# Editing a nanobody against an actinomycete carbohydrate-binding protein

The starting design is a 120-residue nanobody set against the N-terminal region of its target, a carbohydrate-binding protein from Actinomycetes. All structures and outcomes here are computed predictions, untested by experiment.

Target: MSTEVTTDEGGGQNVTGIGDGDVLRFDDVDFGATPLTQMIVRVASGAQGGESGIISVRLDSPTGPVVGDLAVASTGGWQSWRTVPGNLRATTGVHTVYVTFASGQPRDFVNLNWVTFGR

Starting binder: QVQLQESGGGLVQPGGSLRLSCAASGSDIYVIRMGWYRQTPGNQRELVATINALDKTKYADSLKGRFTISRENAENTVYLQMNSLKPEDTAIYYCKYFVQYAGGGFGEYWGQGTQVTVSS

The two are predicted to dock like this:
């Protein structure tokens, strides 16, 4: 797991080298007073052979219940960015957000640029 | 701002054991993944083992069963217990940390390396 310069819009860096069992933490994420019900991720994947994985969101504990998830398959390249929405259990307030990654394969399967939440 | 201190290397006879350690100094970091890599002259660094914030471990296939990675939560320290050492384990061993800062952003850090020599 490392960071690299992203070719995605807005510039900056993305996280690369993400595989089964990896985790990211985002502190002090404010979902607001009106519940948010969508998770949105910006991902790229050059994984081959039909390899895919699950990105899950958990609140306040890296082993807590999944409040939203979505599947990621190849996007045609490790810098071929796509925006993927998924359902999120209605969430309000300020939380530590844990993003966890699972795959049935040992190889790295996804690059992540950002995650956000909406309605 | 994050500094890594490696220790535990040295000279050992075949069949012997060593325990490497690597401590990260720095405040307000969340350590996502720690690992050990090794390098012989003229070759690329190769993975030895990794452990993440959820204590999930990964090992190079050829080393599984002889080496054990572990960590100390309170001190941001990773260990590599190396047992049944062989001459082919002779290398410079590097620790690597991937961290998140409390204020946001990520950092990647490598130690300066510690020499392990297995020789009769």
């Amino acid at each position: 797991m490392s960071t690299e310069v992203t070719t995605d819009e807005g510039g900056g860096q993305n996280v690369t080298g993400i595989g089964d069992g990896d985790v990211l933490r985002f502190d002090d994420v404010d979902f607001g007073a009106t519940p948010l019900t969508q998770m949105i991720v910006r991902v790229a994947s050059g994984a081959q052979g039909g390899e895919s994985g699950i990105i899950s969101v958990r609140l306040d504990s890296p082993t807590g219940p999944v409040v939203g998830d979505l599947a990621v398959a190849s996007t045609g390249g490790w810098q071929s960015w796509r925006t993927v929405p998924g359902n999120l259990r209605a969430t309000t307030g300020v939380h530590t957000v844990y993003v966890t990654f699972a795959s049935g394969q040992p190889r790295d399967f996804v690059n992540l640029n950002w995650v956000t939440f909406g309605r | 701002q994050v500094q890594l201190q490696e220790s535990g290397g040295g000279l050992v006879q075949p069949g012997g054991s060593l325990r490497l350690s690597c401590a990260a100094s720095g405040s307000d970091i969340y350590v996502i993944r720690m690992g050990w890599y090794r390098q012989t002259p003229g070759n690329q660094r190769e993975l030895v083992a990794t452990i993440n914030a959820l204590d999930k471990t990964k090992y190079a296939d050829s080393l599984k069963g002889r080496f054990t990675i572990s960590r100390e939560n309170a001190e941001n320290t990773v260990y590599l217990q190396m047992n049944s050492l062989k001459p082919e384990d002779t290398a410079i061993y590097y620790c690597k940390y991937f961290v998140q800062y409390a204020g946001g952003g990520f950092g990647e850090y490598w130690g300066q390396g510690t020499q392990v020599t297995v020789s009769s």

Numbering is sequential along each chain, not an antibody scheme, and residues are the binder's unless marked as the target's. CDR1 rests on target Met1 and Arg25, with a salt bridge from Arg33 to target Asp22. CDR2 meets the target loop at Asp20 and Gly21, while CDR3 covers the target's first three residues and reaches its Val15, Leu24 and Arg25.

## Phenylalanine, tryptophan and asparagine in place of Lys96, Gln100 and Glu108

Once these CDR3 edits are introduced, predicted binding weakens relative to the starting design, the first incumbent. Gln100 and Glu108 hydrogen-bond to the backbone of target Arg25 and Thr3 respectively, while Lys96 only grazes the target. The mutant has no reliable pose, so loss of those bonds is only a possible explanation.

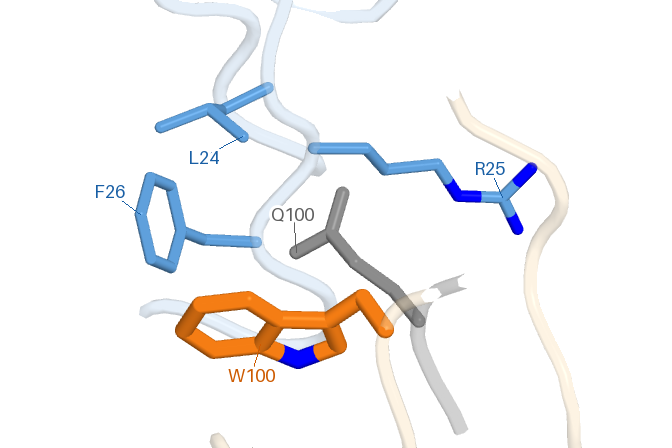
Tryptophan (orange) in place of Gln100 (gray), laid onto the earlier pose, with target Leu24, Arg25 and Phe26 (blue). Each close-up shows one of several predicted models, with close polar atoms joined by dashes; the text follows the consensus of the predictions, so the two can differ.

## Glutamine in place of both Lys96 and Glu108

One would expect this mutant to bind more weakly than the incumbent. Both edits remove a charge near target Ser2, against which Glu108 rests. Glutamine can still hydrogen-bond, but its contacts here are uncertain.

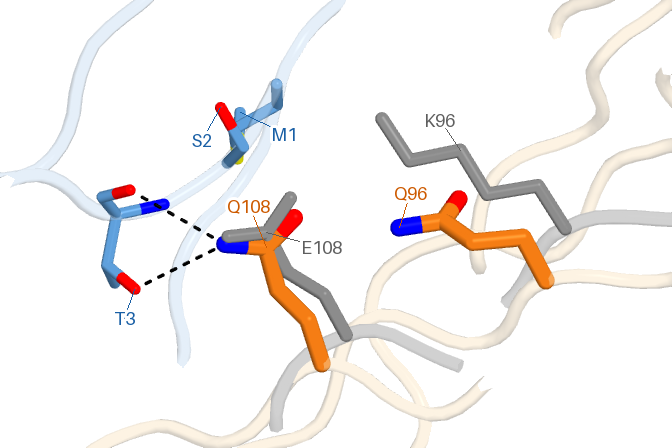
Glutamines in place of Lys96 and Glu108, with target Met1, Ser2 and Thr3.

## Asparagine and tyrosine in place of Tyr30 and Arg33

Against the target, this CDR1 mutant is predicted to perform worse than the incumbent. No clear pose emerges, but tyrosine cannot reproduce Arg33's salt bridge to target Asp22, and asparagine offers target Arg25 less surface than Tyr30's ring.

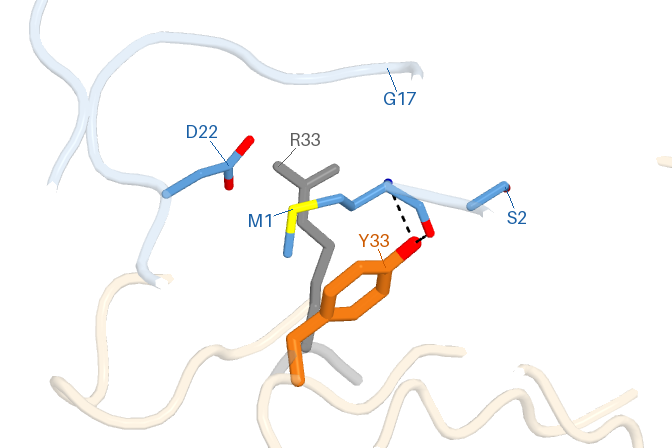
Tyrosine in place of Arg33, with target Met1, Gly17 and Asp22.

## Phenylalanine, leucine and isoleucine in place of Ile32, Ala53 and Leu54

With these edits in, the modelled interaction weakens. Ile32 touches target Met1, Leu54 lies on target Val23 and Pro62, and Ala53 has no steady partner. Extra bulk or altered branching may fit poorly, though the mutant's placement is too doubtful to tell.

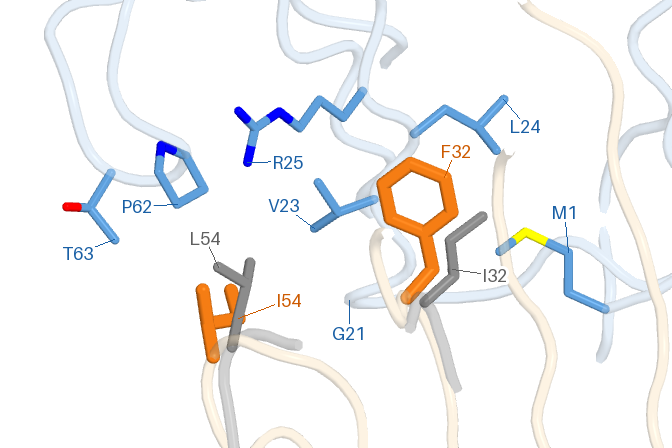
Phenylalanine and isoleucine in place of Ile32 and Leu54, with target Met1, Val23 and Pro62.

## Lysine, methionine and tyrosine in place of Arg33, Phe98 and Glu108

This mutant is expected to bind less tightly than the incumbent. All three original residues contact the target's N-terminal stretch. Lysine keeps Arg33's charge without its flat guanidinium group, and methionine lacks Phe98's ring, but with the pose unresolved no single cause stands out.

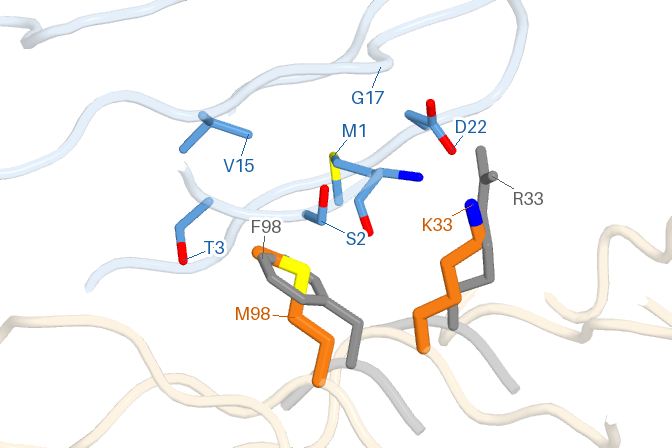
Lysine and methionine in place of Arg33 and Phe98, with target Met1, Thr3 and Asp22.

## Serine in place of Glu108

This single mutant fares worse than the incumbent in the prediction. Serine is probably too short to match glutamate's contact with target Ser2 and hydrogen bond to the target Thr3 backbone, although no dependable pose confirms this.

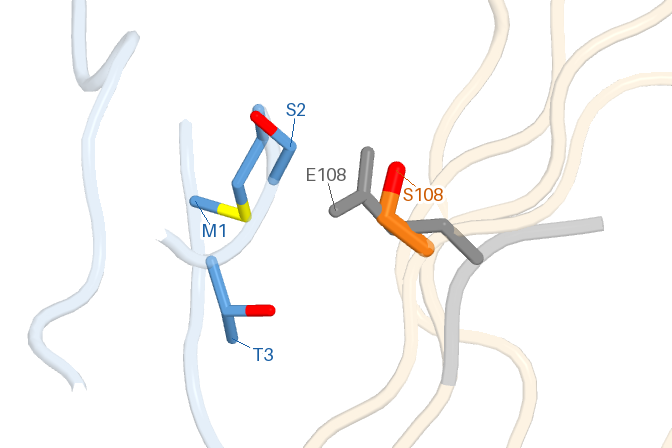
Serine in place of Glu108, with target Met1, Ser2 and Thr3.

## Arginine, leucine and arginine in place of Tyr30, Ile32 and Phe106

Once these edits are made, computed binding weakens. The new contacts are unknown. In the incumbent's pose, Arg30 would face the like-charged target Arg25, and Arg106 would bring charge to target Thr3, Val15 and Leu24, the largely nonpolar patch under Phe106.

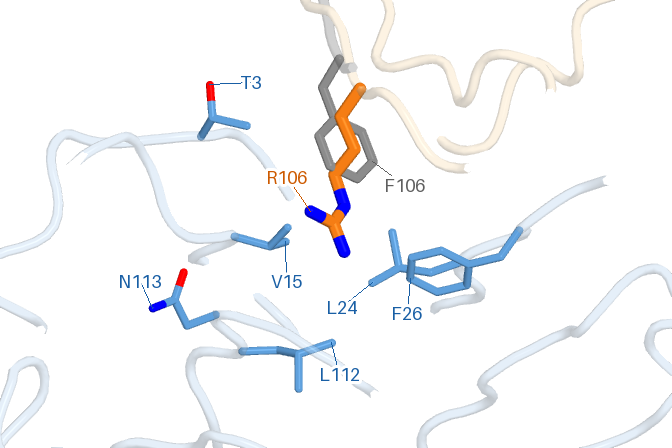
Arginine in place of Phe106, with target Thr3, Val15 and Leu24.

## Leucine in place of Lys58

One would expect this CDR2 mutant to bind far more tightly than the starting design, and it becomes the incumbent. Lysine's hydrogen bond to the target Asp20 backbone gives way to leucine packing against target Pro106, suggesting that an uncharged side chain suits the proline ring.

Shifts elsewhere may contribute. Tyr30 gains packing and a backbone hydrogen bond with target Val23, and Ile32 reaches target Leu24. Meanwhile Leu54, Phe106 and Glu108 lose their packing with target Pro62, Leu24 and Ser2 respectively.

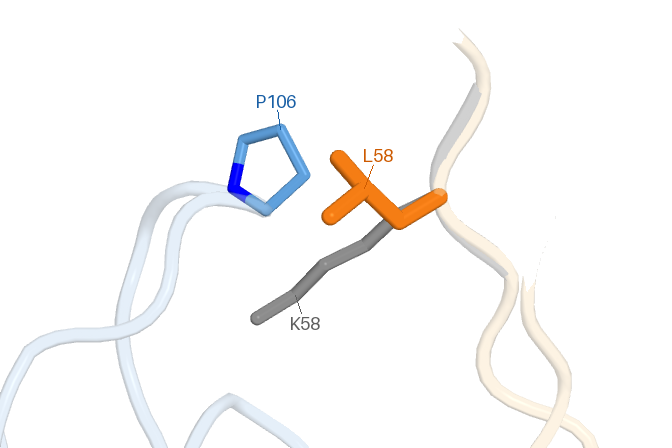
Leucine in place of Lys58, with target Pro106 and the old binder laid onto the new pose.

## Aspartate, threonine and tyrosine in place of Tyr30, Ile32 and Phe98

Against the target, this mutant is predicted to do far worse than the Leu58 incumbent. Tyr30 covers target Val23, Ile32 target Met1 and Leu24, and Phe98 the target's N-terminus and Val15. Added polarity may spoil that packing, but the mutant cannot be placed reliably.

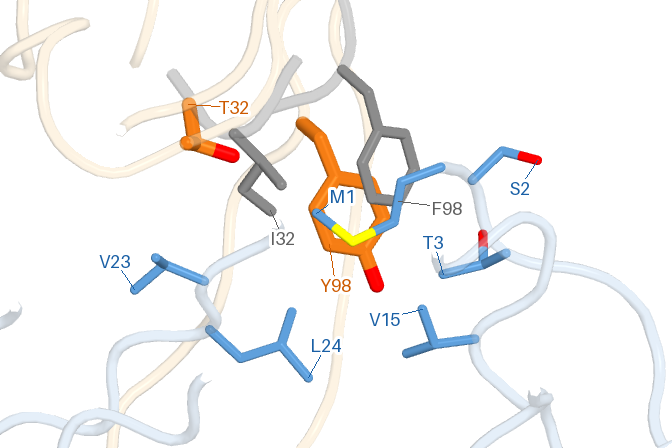
Threonine and tyrosine in place of Ile32 and Phe98, with target Met1, Val15 and Leu24.

## Glutamate, isoleucine and tryptophan in place of Ile32, Arg33 and Leu58

With these edits introduced, the predicted interaction weakens sharply. In the incumbent, Arg33 forms salt bridges with target Asp22 and Asp108 and bonds to the target Gly17 backbone. Removing its charge and adding an acid next door plausibly disfavors this acidic site. An uncertain pose leaves tryptophan's effect near target Pro106 unknown.

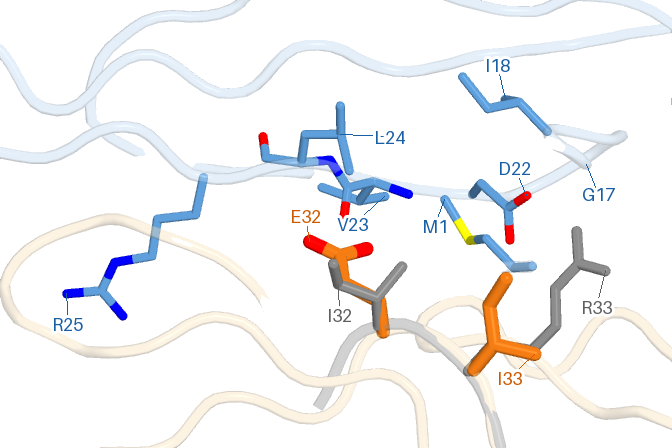
Glutamate and isoleucine in place of Ile32 and Arg33, laid onto the earlier pose, with target Met1, Gly17 and Asp22.

## Histidine, histidine and leucine in place of Tyr30, Leu54 and Lys96

Much weaker binding than the incumbent's is expected here. Tyr30 and Leu54 both lean on target Val23, which polar histidines may cover less well, and leucine cannot keep Lys96's hydrogen bond to the target Met1 backbone. The mutant's own contacts are unresolved.

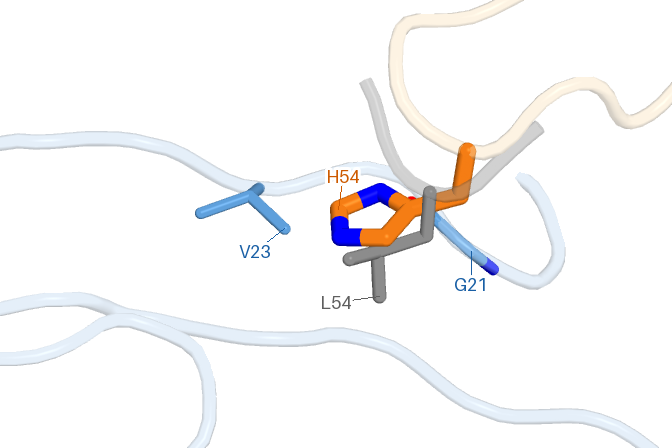
Histidine in place of Leu54, with target Gly21 and Val23.

## Tryptophan, valine and leucine in place of Leu54, Thr57 and Phe106

This mutant's computed performance falls far below the incumbent's, and no trustworthy pose emerges. Tryptophan may crowd Leu54's site at target Gly21 and Val23, while leucine removes the ring lying on target Thr3 and Val15. Thr57 has no stable target contact to lose.

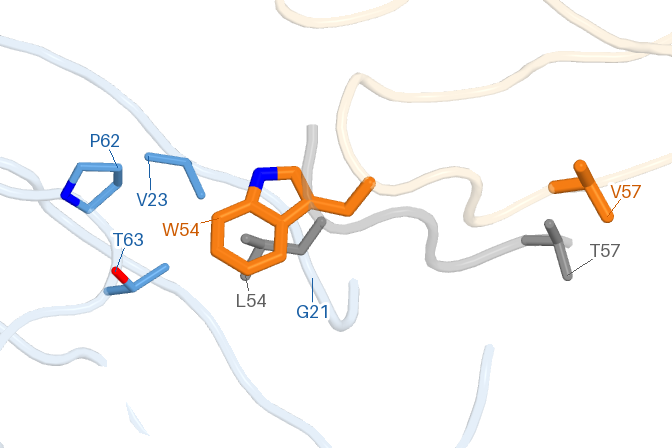
Tryptophan and valine in place of Leu54 and Thr57, with target Gly21, Val23 and Pro62.

## Arginine, tyrosine and isoleucine in place of Ile32, Asn52 and Leu58

Once these edits are in, modelled binding weakens greatly. Asn52 hydrogen-bonds to target Asp20, Gly21 and Asp22, where tyrosine may be too large, and Arg32 would put charge beside target Met1 and Leu24. Both are inferences, as the mutant's placement is unclear.

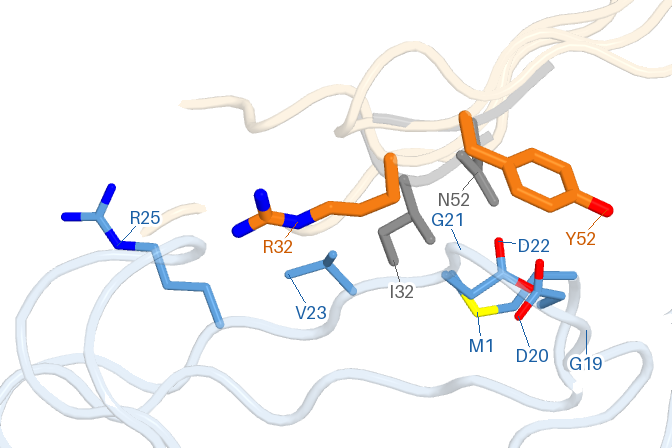
Arginine and tyrosine in place of Ile32 and Asn52, with target Met1, Asp20, Gly21 and Asp22.

## Leucine and tyrosine in place of Ile32 and Phe106

One would expect this mutant to bind more tightly than the incumbent, and both edits are carried forward with Leu58. Leu32 still meets target Met1 and Leu24, and Tyr106 target Thr3 and Val15, so their contacts do not explain the gain.

Elsewhere, Tyr30 reaches target Tyr98, Ala53 touches target Val23, and Leu54 bonds backbone to backbone with target Gly21. Tyr30 and Lys96 lose their hydrogen bonds to the target backbone, and Arg33 its bridge to target Asp108.

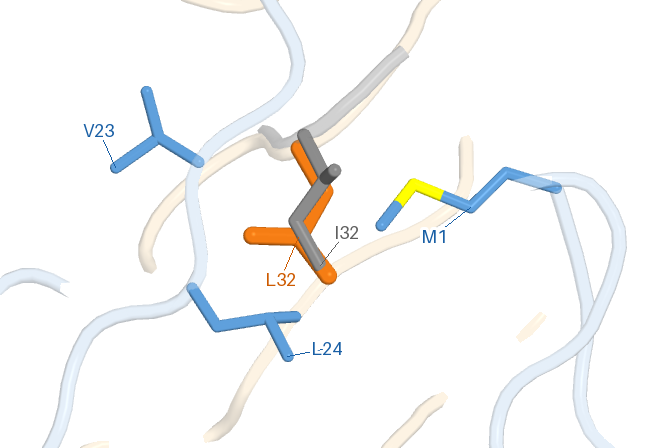
Leucine in place of Ile32, with target Met1, Val23 and Leu24.

## Phenylalanine, threonine and tyrosine in place of Tyr30, Asn52 and Leu58

Against the target, this mutant is predicted to outperform the incumbent, which it replaces. Phe30 keeps the contacts with target Val23, Arg25 and Tyr98. Thr52 retains the hydrogen bond to target Gly21 but gives up those to target Asp20 and Asp22.

Where Leu58 by now only brushes target Pro106, Tyr58 lies against it and also bonds to the target Asp20 backbone. That pairing of ring and hydroxyl may help, though no edit is tested alone.

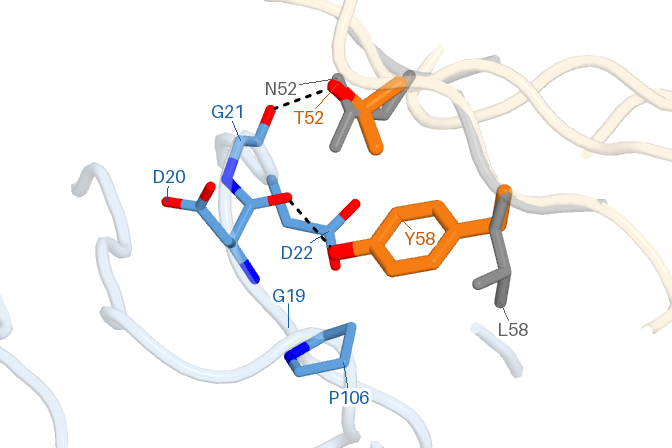
Threonine and tyrosine in place of Asn52 and Leu58, with target Asp20, Gly21, Asp22 and Pro106.

## Asparagine, leucine and phenylalanine in place of Thr52, Tyr101 and Tyr106

Once these edits are introduced, predicted binding weakens, and the incumbent stays. Asn52 recovers its bonds to target Asp20 and Asp22, Phe106 adds target Leu24, and position 101 has no steady contact either way. However, Tyr58 loses both target Asp20 and Pro106, which may outweigh the additions.

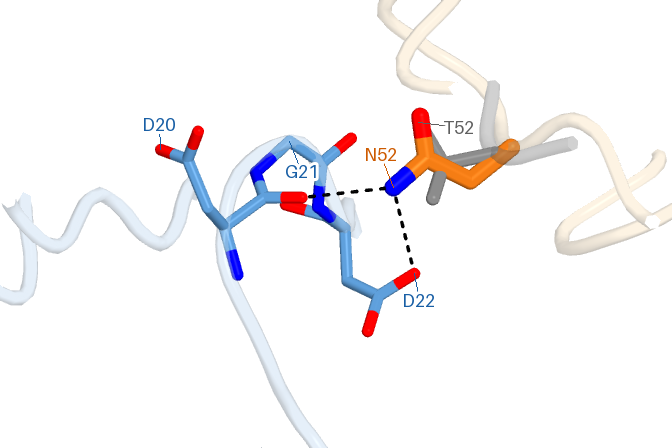
Asparagine in place of Thr52, with target Asp20, Gly21 and Asp22.

## The resulting design and what the target wants

The best design carries Phe30, Leu32, Thr52, Tyr58 and Tyr106. Its interface is confidently modelled, and it is predicted to bind far better than the start.

Final binder: QVQLQESGGGLVQPGGSLRLSCAASGSDIFVLRMGWYRQTPGNQRELVATITALDKTYYADSLKGRFTISRENAENTVYLQMNSLKPEDTAIYYCKYFVQYAGGGYGEYWGQGTQVTVSS

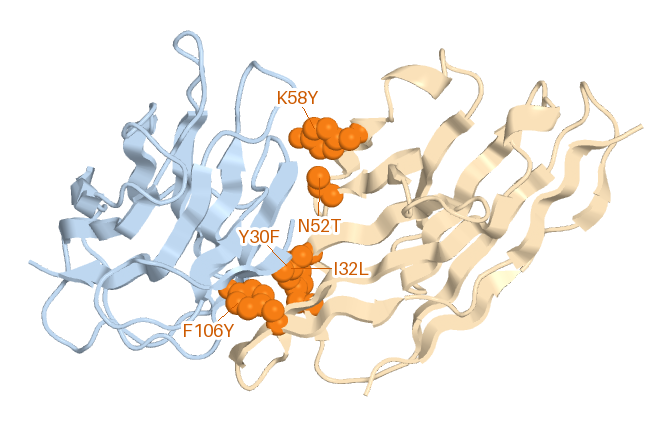
The final complex, with the target pale blue, the binder pale orange and the changed side chains as orange spheres.

The predictions favor an uncharged side chain at position 58 that reaches target Pro106. Leucine there gives the only gain traceable to one edit, and tyrosine adds a backbone hydrogen bond. They also favor aromatic rings at 30 over target Val23 and Arg25, at 98 over target Met1 and Ser2, and at 106 over target Thr3 and Val15. Medium aliphatic residues suit 32, by target Met1 and Leu24, and 54, by target Gly21 and Val23.

Around this packing, the favored designs keep Arg33 and Lys56 paired with target Asp22 and Asp20, a small polar residue at 52, and Gln100 on the target Arg25 backbone. Glu108 is worth keeping too, since serine alone weakens the starting design's predicted binding, although it is not among the final contacts.

The predictions disfavor charged or strongly polar residues at 30 and 32, losing the ring at 106, replacing Arg33, and large rings at 52 or 54. These cautions come from combined edits, so each remains provisional.